# An antibody Fv against a Nannocystis acyl carrier protein

Target, an acyl carrier protein from Nannocystis: MKSAAEIRDWMVDYLANNLRIERAAIDPSTRLDDYGMQSILAAAMTRDLQDYVGFELPQNIAARHPTIDALAQALADPSLQT

Starting antibody Fv: VH: QVQLQESGAEVMKPGASVKISCKATGYTFTDYWMEWMKQRPGGGLEYIGEIFPLIGYTYYNEKFKGKATFTADTSSNTAYMQLSSLTSEDSAVYYCARSLGGLIYWGQGTTLTVSS VL: DIELTQSPATLSVTPGDSVSLSCRASQSIRENLHWYQQKSHEPPRLLIKYASTRASGIPSRFSGSGSGTDFTLSINSVETEDFGMYFCGQRYDRSITFGGGTKLEIK

The two are predicted to dock like this:
């Protein structure tokens, strides 16, 4: 099971790499939609994040937890595991 | 059905230049970085660099600055890599690949032979 | 640059054997390590992304593990189609780097 810190770090790395920006430019408390992600990147990140954590993401979880920190905390909740 | 179709094999003399093409189909060419790799005989892979076709931004591995030049033609969905001042050390297979999260889609490779 | 060291350089096995291939990074790359297979006269194919996730269409006999600096690709019950070259690659930093490769060959 992935920890909140592992999920946060994974998302920071994914955005830095796929946006071609430095990790220091990724603030986990900033809203994800403030990074100007194209819908193609957002969709790819969602699929890859599901594969990383090992379960389908609950519908609308990113809308309910719109920052990297909030989403990582939410996805680290053991109640999402089987 | 993403496909990357590279141009055909080239046989070149030392000192010449060559331009390798990579035509993209099945996706929006301008939305993704295009990566370029070199594979020498013996199998080692090296990263050459990349281009973002929408605006022509390039990044080169330091080893290939001055050797490789990337361009892209958004009207034909084709990326290009020019290799200049060819030597026998440039003899290799060259790949393009589309980058998103990993190198999932690769061209079939272009074999370059530089012989005197 | 982040260096990736693969071992062994060559692994000779009989179909049905289970094997493990190693990749070690010169500094932590967290889980930003990908595995590629390359058969003779073909481009590389992505097998494993982010250390442990199989790419779409990859058989379950392939698995990846590790984080930080030490990574393993495991092949459970090698099939004849699995012989070829295996590379690890990273994109933790701006430049991609690859390991030197492990050749999986029939004994």
């Amino acid at each position: 099971m992935k920890s909140a810190a592992e999920i946060r770090d994974w998302m920071v790395d994914y955005l830095a790499n796929n946006l071609r920006i430095e990790r220091a430019a990724i603030d986990p408390s900033t809203r994800l939609d403030d990074y100007g992600m194209q819908s193609i990147l957002a969709a790819a990140m969602t699929r890859d994040l599901q594969d990383y954590v090992g379960f389908e993401l609950p519908q609308n979880i990113a809308a309910r937890h719109p920052t990297i920190d909030a989403l990582a905390q939410a996805l680290a909740d053991p109640s999402l595991q089987t | 059905q993403v496909q990357l179709q590279e141009s055909g094999a080239e046989v070149m003399k030392p000192g010449a230049s060559v331009k390798i093409s990579c035509k993209a189909t099945g996706y929006t060419f301008t939305d993704y970085w295009m990566e370029w790799m070199k594979q020498r005989p013996g199998g080692g892979l090296e990263y050459i660099g990349e281009i973002f076709p929408l605006i022509g931004y390039t990044y080169y591995n330091e080893k290939f600055k001055g050797k490789a030049t990337f361009t892209a033609d958004t009207s034909s969905n084709t990326a290009y890599m020019q290799l200049s001042s060819l030597t026998s050390e440039d003899s290799a297979v060259y790949y393009c690949a589309r980058s998103l999260g990993g190198l999932i889609y690769w061209g079939q490779g272009t074999t370059l032979t530089v012989s005197s | 640059d982040i260096e990736l060291t693969q071992s062994p350089a060559t692994l000779s096995v009989t179909p049905g054997d289970s094997v493990s291939l190693s990749c070690r990074a010169s500094q932590s790359i967290r889980e930003n390590l990908h595995w590629y297979q390359q058969k003779s006269h073909e481009p590389p194919r992505l097998l494993i992304k982010y250390a442990s996730t199989r790419a779409s269409g990859i058989p379950s006999r392939f698995s990846g593990s590790g984080s930080g600096t030490d990574f393993t690709l495991s092949i459970n019950s090698v099939e004849t189609e699995d012989f070829g070259m295996y590379f690890c690659g990273q994109r933790y930093d701006r430049s991609i780097t690859f390991g030197g490769g492990t050749k999986l060959e029939i004994k």

The site was largely helical. Target Arg20 projected from a loop to form salt bridges with heavy-chain Glu35 and Glu50, while Ile40 and Ala44 offered the heavy chain a hydrophobic patch. The light chain covered target Trp10 and Tyr14 and a polar surface that included Asp13, Asn17, Asp48 and Asp51.

Residues are numbered sequentially along each chain, and "the parent" means the best design so far. All structures and effects on binding were computational predictions, not measurements.

## Heavy-chain D31G and light-chain Y92R

With heavy-chain D31G and light-chain Y92R included, the variant was predicted to underperform the parent badly. Heavy-chain Asp31 had packed against target Ile40, and light-chain Tyr92 against target Arg23, with a backbone hydrogen bond as well. No reliable pose emerged. Glycine removed a packing side chain and arginine put like charge near Arg23, so either could have been responsible.

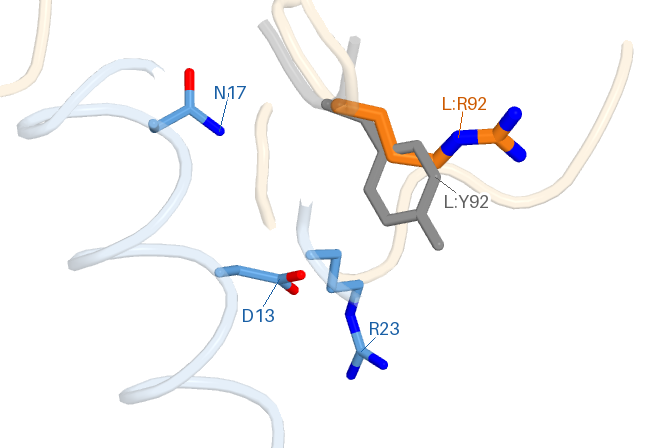
Light-chain Y92R near target Asp13, Asn17 and Arg23, with the old side chain gray, the new one orange and target residues blue. The close-ups each come from a single predicted structure, whose polar contacts are dashed; the text counts only contacts that most of the models share.

## Light-chain N32R and T53S

Light-chain N32R with T53S came out far behind the parent in predicted binding. Asn32 had hydrogen-bonded to target Asp13, and Thr53 had rested on target Asp51. Arginine could in principle pair with Asp13, but may have been too long for the space. The variant could not be placed confidently, leaving the cause open.

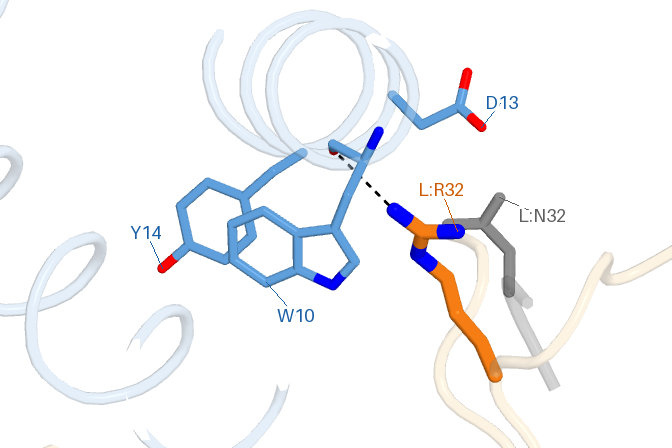
Light-chain N32R near target Trp10, Asp13 and Tyr14.

## Heavy-chain I55Q

Heavy-chain I55Q decreased the predicted affinity. Neither isoleucine nor glutamine at this CDR-H2 position touched the target consistently, so the contacts did not explain the loss.

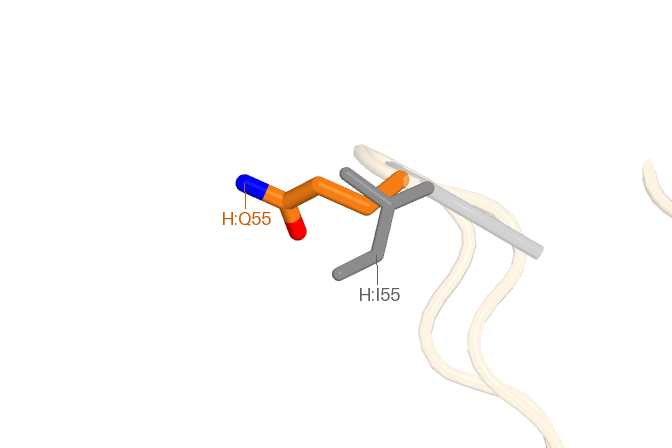
Heavy-chain I55Q, with no target residue close enough to draw.

## Light-chain Y50W and R91G

Carrying light-chain Y50W and R91G, the Fv was expected to bind far less strongly. Tyr50 had packed against target Trp10 and Tyr14. Arg91 had made a backbone hydrogen bond to target Asn17, though its charge lay near target Arg20. No trustworthy pose remained. The larger ring may have fitted poorly, or glycine may have loosened CDR-L3.

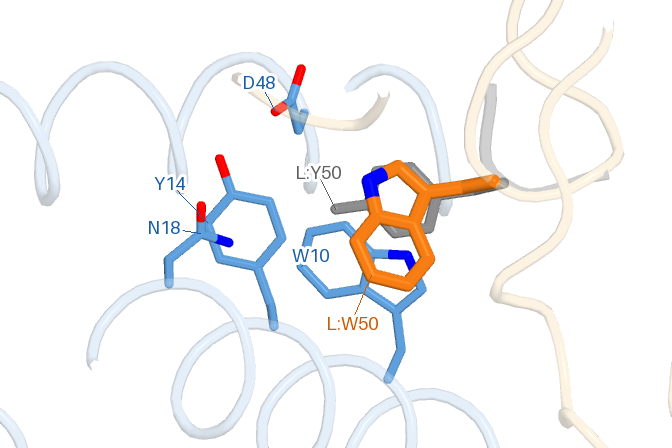
Light-chain Y50W laid onto the parent's pose, near target Trp10, Tyr14, Asn18 and Asp48.

## Light-chain Y50V and Y92R

Light-chain Y50V with Y92R sent predicted binding sharply down, again without a dependable pose. Valine probably could not replace the ring against target Trp10 and Tyr14, while arginine again faced target Arg23. Both Y92R variants had fared badly, but each included a second mutation.

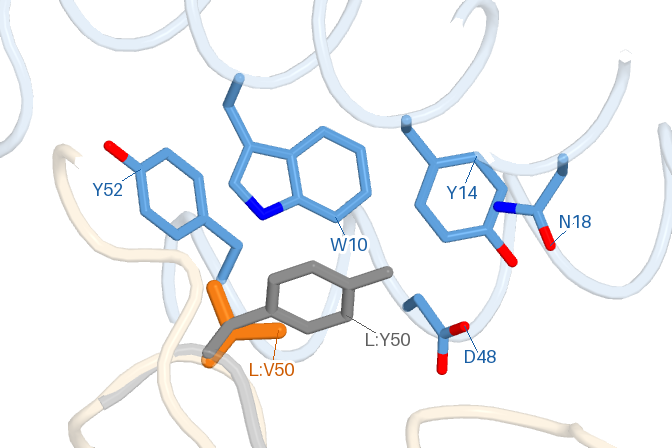
Light-chain Y50V laid onto the parent's pose, near target Trp10, Tyr14, Asn18, Asp48 and Tyr52.

## Heavy-chain W33Y and I55Q, light-chain N32Q

With heavy-chain W33Y and I55Q and light-chain N32Q included, the variant was predicted to outbind the parent. Heavy-chain Tyr33 kept an aromatic ring against target Arg20, a good partner for its flat, positive guanidinium group. Light-chain Gln32 still packed on target Asp13, but its longer side chain hydrogen-bonded to Asn17 instead. Light-chain Tyr50 also gained contact with target Asp48.

Heavy-chain Gln55 still made no lasting contact and had been unfavorable alone, so the gain probably came from one or both of the other mutations. All three were carried forward.

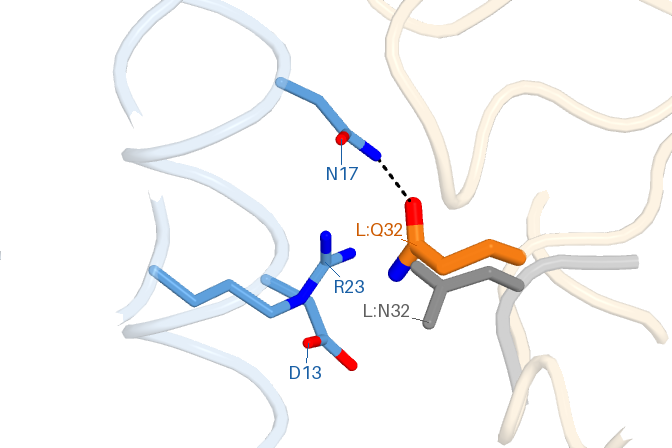
Light-chain N32Q near target Asp13, Asn17 and Arg23.

## Heavy-chain G102P and light-chain T53S

Heavy-chain G102P with light-chain T53S came out ahead of the parent in the predictions. Light-chain Ser53 kept threonine's packing on target Asp51 and added a hydrogen bond to its backbone, while light-chain Lys49 gained a salt bridge to the same aspartate. Heavy-chain position 102 had no consistent contact before or after, though proline may have shaped CDR-H3.

The credit could not be divided, and both mutations were kept. In hindsight, N32R looked the likelier problem in the earlier T53S variant.

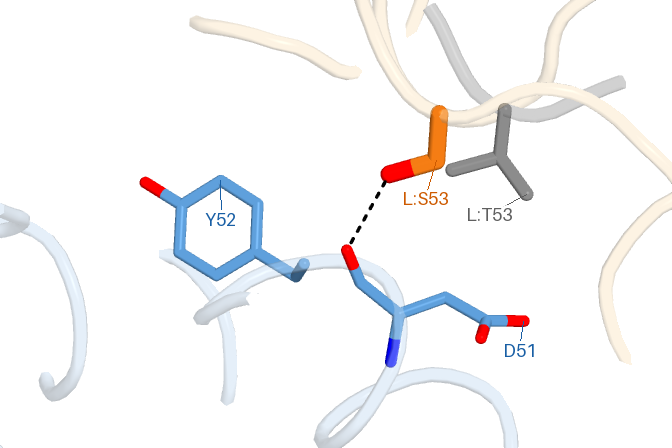
Light-chain T53S near target Asp51 and Tyr52.

## Heavy-chain L100R

Heavy-chain L100R lowered the computed affinity. Leu100 had packed against target Asn18 and Ala44. Arginine kept the Asn18 contact and added hydrogen bonds with target Gln38 and Arg20, the latter through backbone, but left Ala44. Heavy-chain Tyr32 also lost target Ile40, and heavy-chain Gly101 lost its backbone hydrogen bond to Asn18. The new polar contacts apparently did not make up for disturbing the hydrophobic patch.

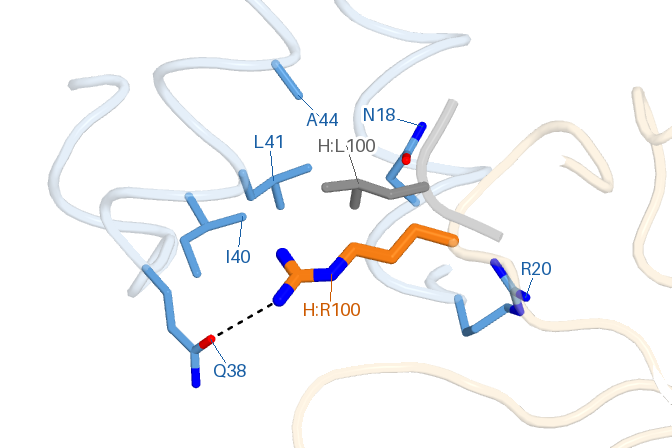
Heavy-chain L100R near target Asn18, Arg20, Gln38, Ile40, Leu41 and Ala44.

## Heavy-chain P102N

With heavy-chain P102N, the Fv was expected to bind less strongly. Proline had made no regular contact, and asparagine only grazed target Asn18. Meanwhile, heavy-chain Leu100 lost target Ala44, and light-chain Gln32 lost its hydrogen bond to target Asn17. This suggested an indirect effect on how the loops sat.

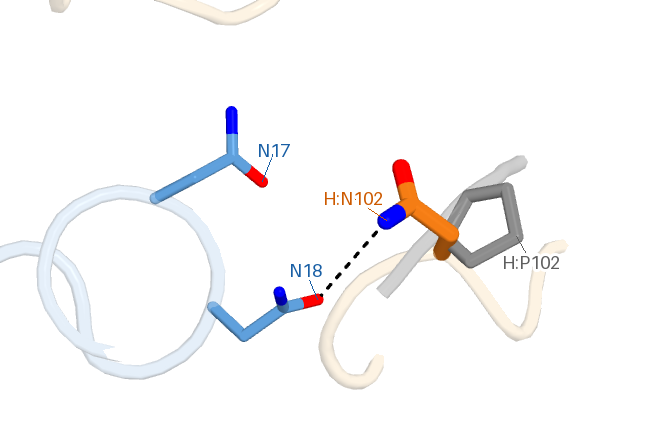
Heavy-chain P102N near target Asn17 and Asn18, with the parent laid onto the new pose.

## Light-chain E31D

Light-chain E31D moved predicted binding up. The shorter acid preserved the hydrogen bond and packing with target Tyr52. It escaped the like charge of target Glu6 but approached that of Asp13, so the contacts did not clearly explain the gain. This variant became the parent.

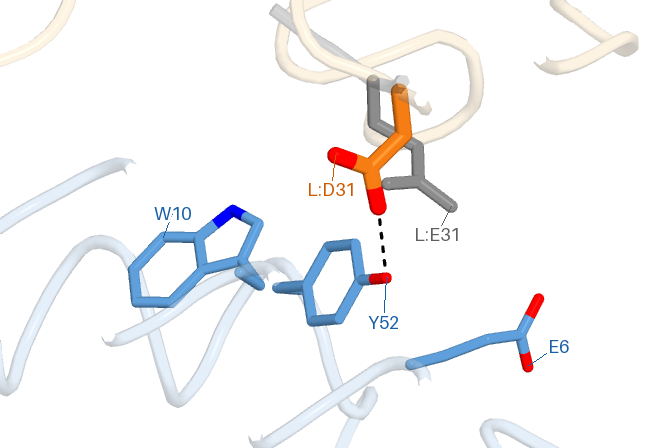
Light-chain E31D near target Glu6, Trp10 and Tyr52.

## Heavy-chain S99E

With heavy-chain S99E included, the variant was predicted to track the parent closely. Ser99 by now only brushed target Arg20, whereas glutamate formed a salt bridge with it. Arg20 already had two acidic partners, so a third may only have repaid the cost of crowding and desolvating the charges. Serine stayed.

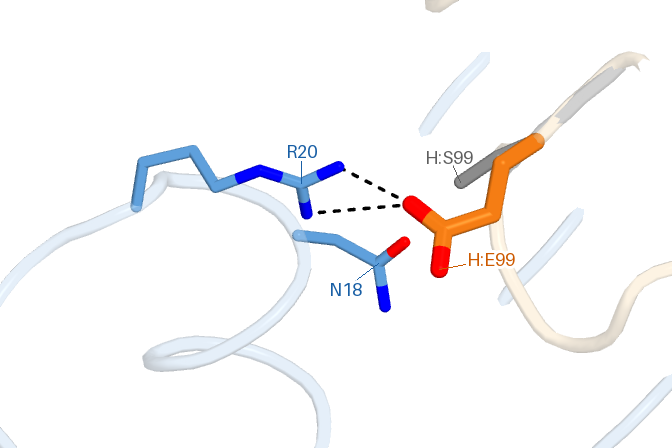
Heavy-chain S99E near target Asn18 and Arg20.

## Light-chain Y92L and R94I

Light-chain Y92L with R94I fell far behind the parent in modelled binding. Tyr92 had lain against target Arg23, and Arg94 against target Arg20 despite their like charges. The variant gave no credible pose. Branched aliphatic side chains may have been poor partners for these arginines, though the two mutations were not separated.

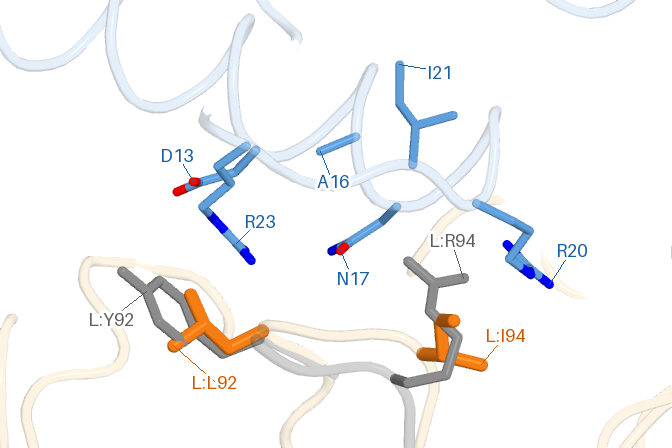
Light-chain Y92L and R94I laid onto the parent's pose, near target Asp13, Ala16, Asn17, Arg20, Ile21 and Arg23.

## Heavy-chain Y33R and P102G, light-chain R94Y

Together, heavy-chain Y33R and P102G and light-chain R94Y greatly decreased the predicted affinity. The pose shifted. Heavy-chain Arg33 gave up tyrosine's packing on target Arg20 and hydrogen-bonded to Tyr14 and Asn18, while Gly102 lacked proline's faint touch on target Asp48. Light-chain Tyr94 still packed on Arg20 and also engaged target Asn17.

Despite new contacts elsewhere, heavy-chain Glu35 lost its salt bridge to Arg20, and heavy-chain Tyr32 and Leu100 both left target Ile40. A positive charge beside Arg20 was a plausible, though unisolated, cause.

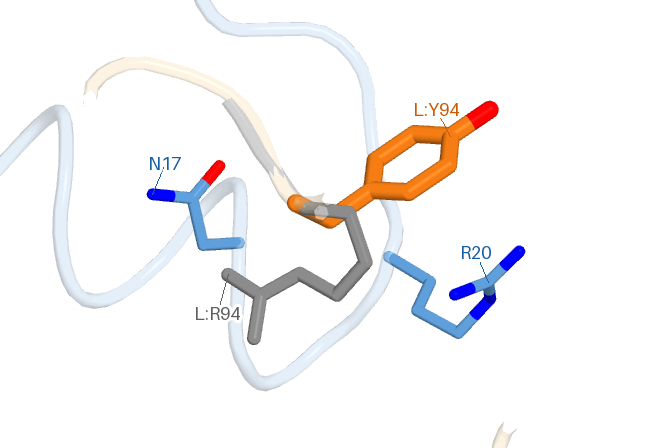
Light-chain R94Y near target Asn17 and Arg20, with the parent laid onto the new pose.

## Heavy-chain Y33N and light-chain Y50F

Bearing heavy-chain Y33N and light-chain Y50F, the Fv was expected to bind much less strongly. Asparagine removed the ring against target Arg20. Phenylalanine removed only the hydroxyl from the tyrosine that had packed on target Trp10, Tyr14 and Asp48. The first was the larger chemical change, but with no convincing pose, neither could be cleared.

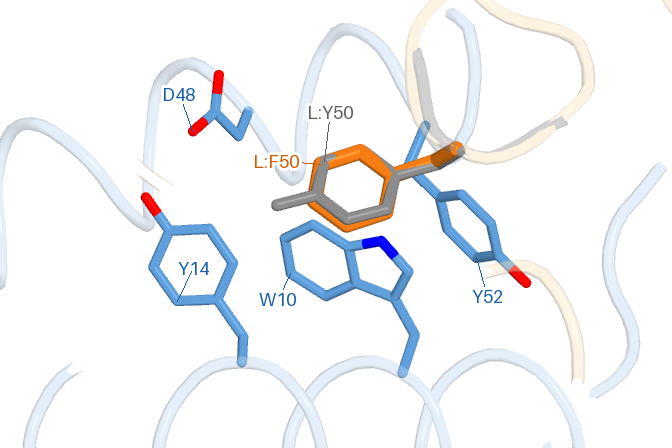
Light-chain Y50F laid onto the parent's pose, near target Trp10, Tyr14, Asp48 and Tyr52.

## Heavy-chain S99E and P102V, light-chain D31S

Heavy-chain S99E and P102V with light-chain D31S left predicted binding about flat. Heavy-chain Glu99 again paired with target Arg20, and Val102 lacked proline's slight contact with target Asp48. Light-chain Ser31 lost the hydrogen bond to target Tyr52, only skimming it and Trp10, but removed the like charge near Asp13. Light-chain Arg30 gained a salt bridge to target Asp9. Gains and losses may have cancelled, and the parent was retained.

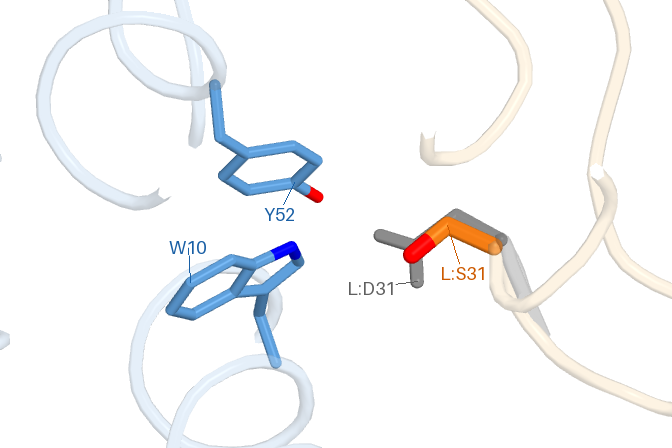
Light-chain D31S near target Trp10 and Tyr52.

## The final design

The best design carried heavy-chain W33Y, I55Q and G102P and light-chain E31D, N32Q and T53S. Its interface was modelled confidently, and it was predicted to bind far better than the starting Fv.

Final Fv: VH: QVQLQESGAEVMKPGASVKISCKATGYTFTDYYMEWMKQRPGGGLEYIGEIFPLQGYTYYNEKFKGKATFTADTSSNTAYMQLSSLTSEDSAVYYCARSLGPLIYWGQGTTLTVSS VL: DIELTQSPATLSVTPGDSVSLSCRASQSIRDQLHWYQQKSHEPPRLLIKYASSRASGIPSRFSGSGSGTDFTLSINSVETEDFGMYFCGQRYDRSITFGGGTKLEIK

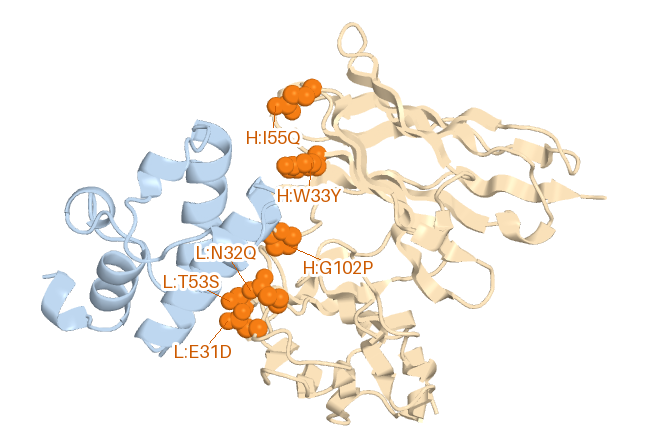
The final complex, with the target pale blue, the binder pale orange and side chains that differ from the start as orange spheres.

## What this target wants

The predictions favored surrounding target Arg20 with an aromatic ring at heavy-chain 33 and acids at heavy-chain 35 and 50; another acid at 99 added nothing evident. They preferred leucine to arginine at heavy-chain 100, where it ended up against target Asn18, Ile40, Leu41 and Ala44. At heavy-chain 102, proline beat asparagine, while valine was tolerated in combination.

On the light chain, the favored designs kept Tyr50 against target Trp10 and Tyr14, and Tyr92 against Arg23. Basic Arg30 and Lys49 met the target's acids Asp13, Asp48 and Asp51. Neutral polar side chains served at 32 and 53, and aspartate was preferred to glutamate at 31, beside target Tyr52.

The predictions argued against new positive charges near the target's arginines, and against trading established packing for extra hydrogen bonds. Every variant that replaced light-chain Tyr50, Arg91, Tyr92 or Arg94, or removed the ring at heavy-chain 33, scored far worse. Each of those carried several mutations, so the warning is firmer for the group than for any one position.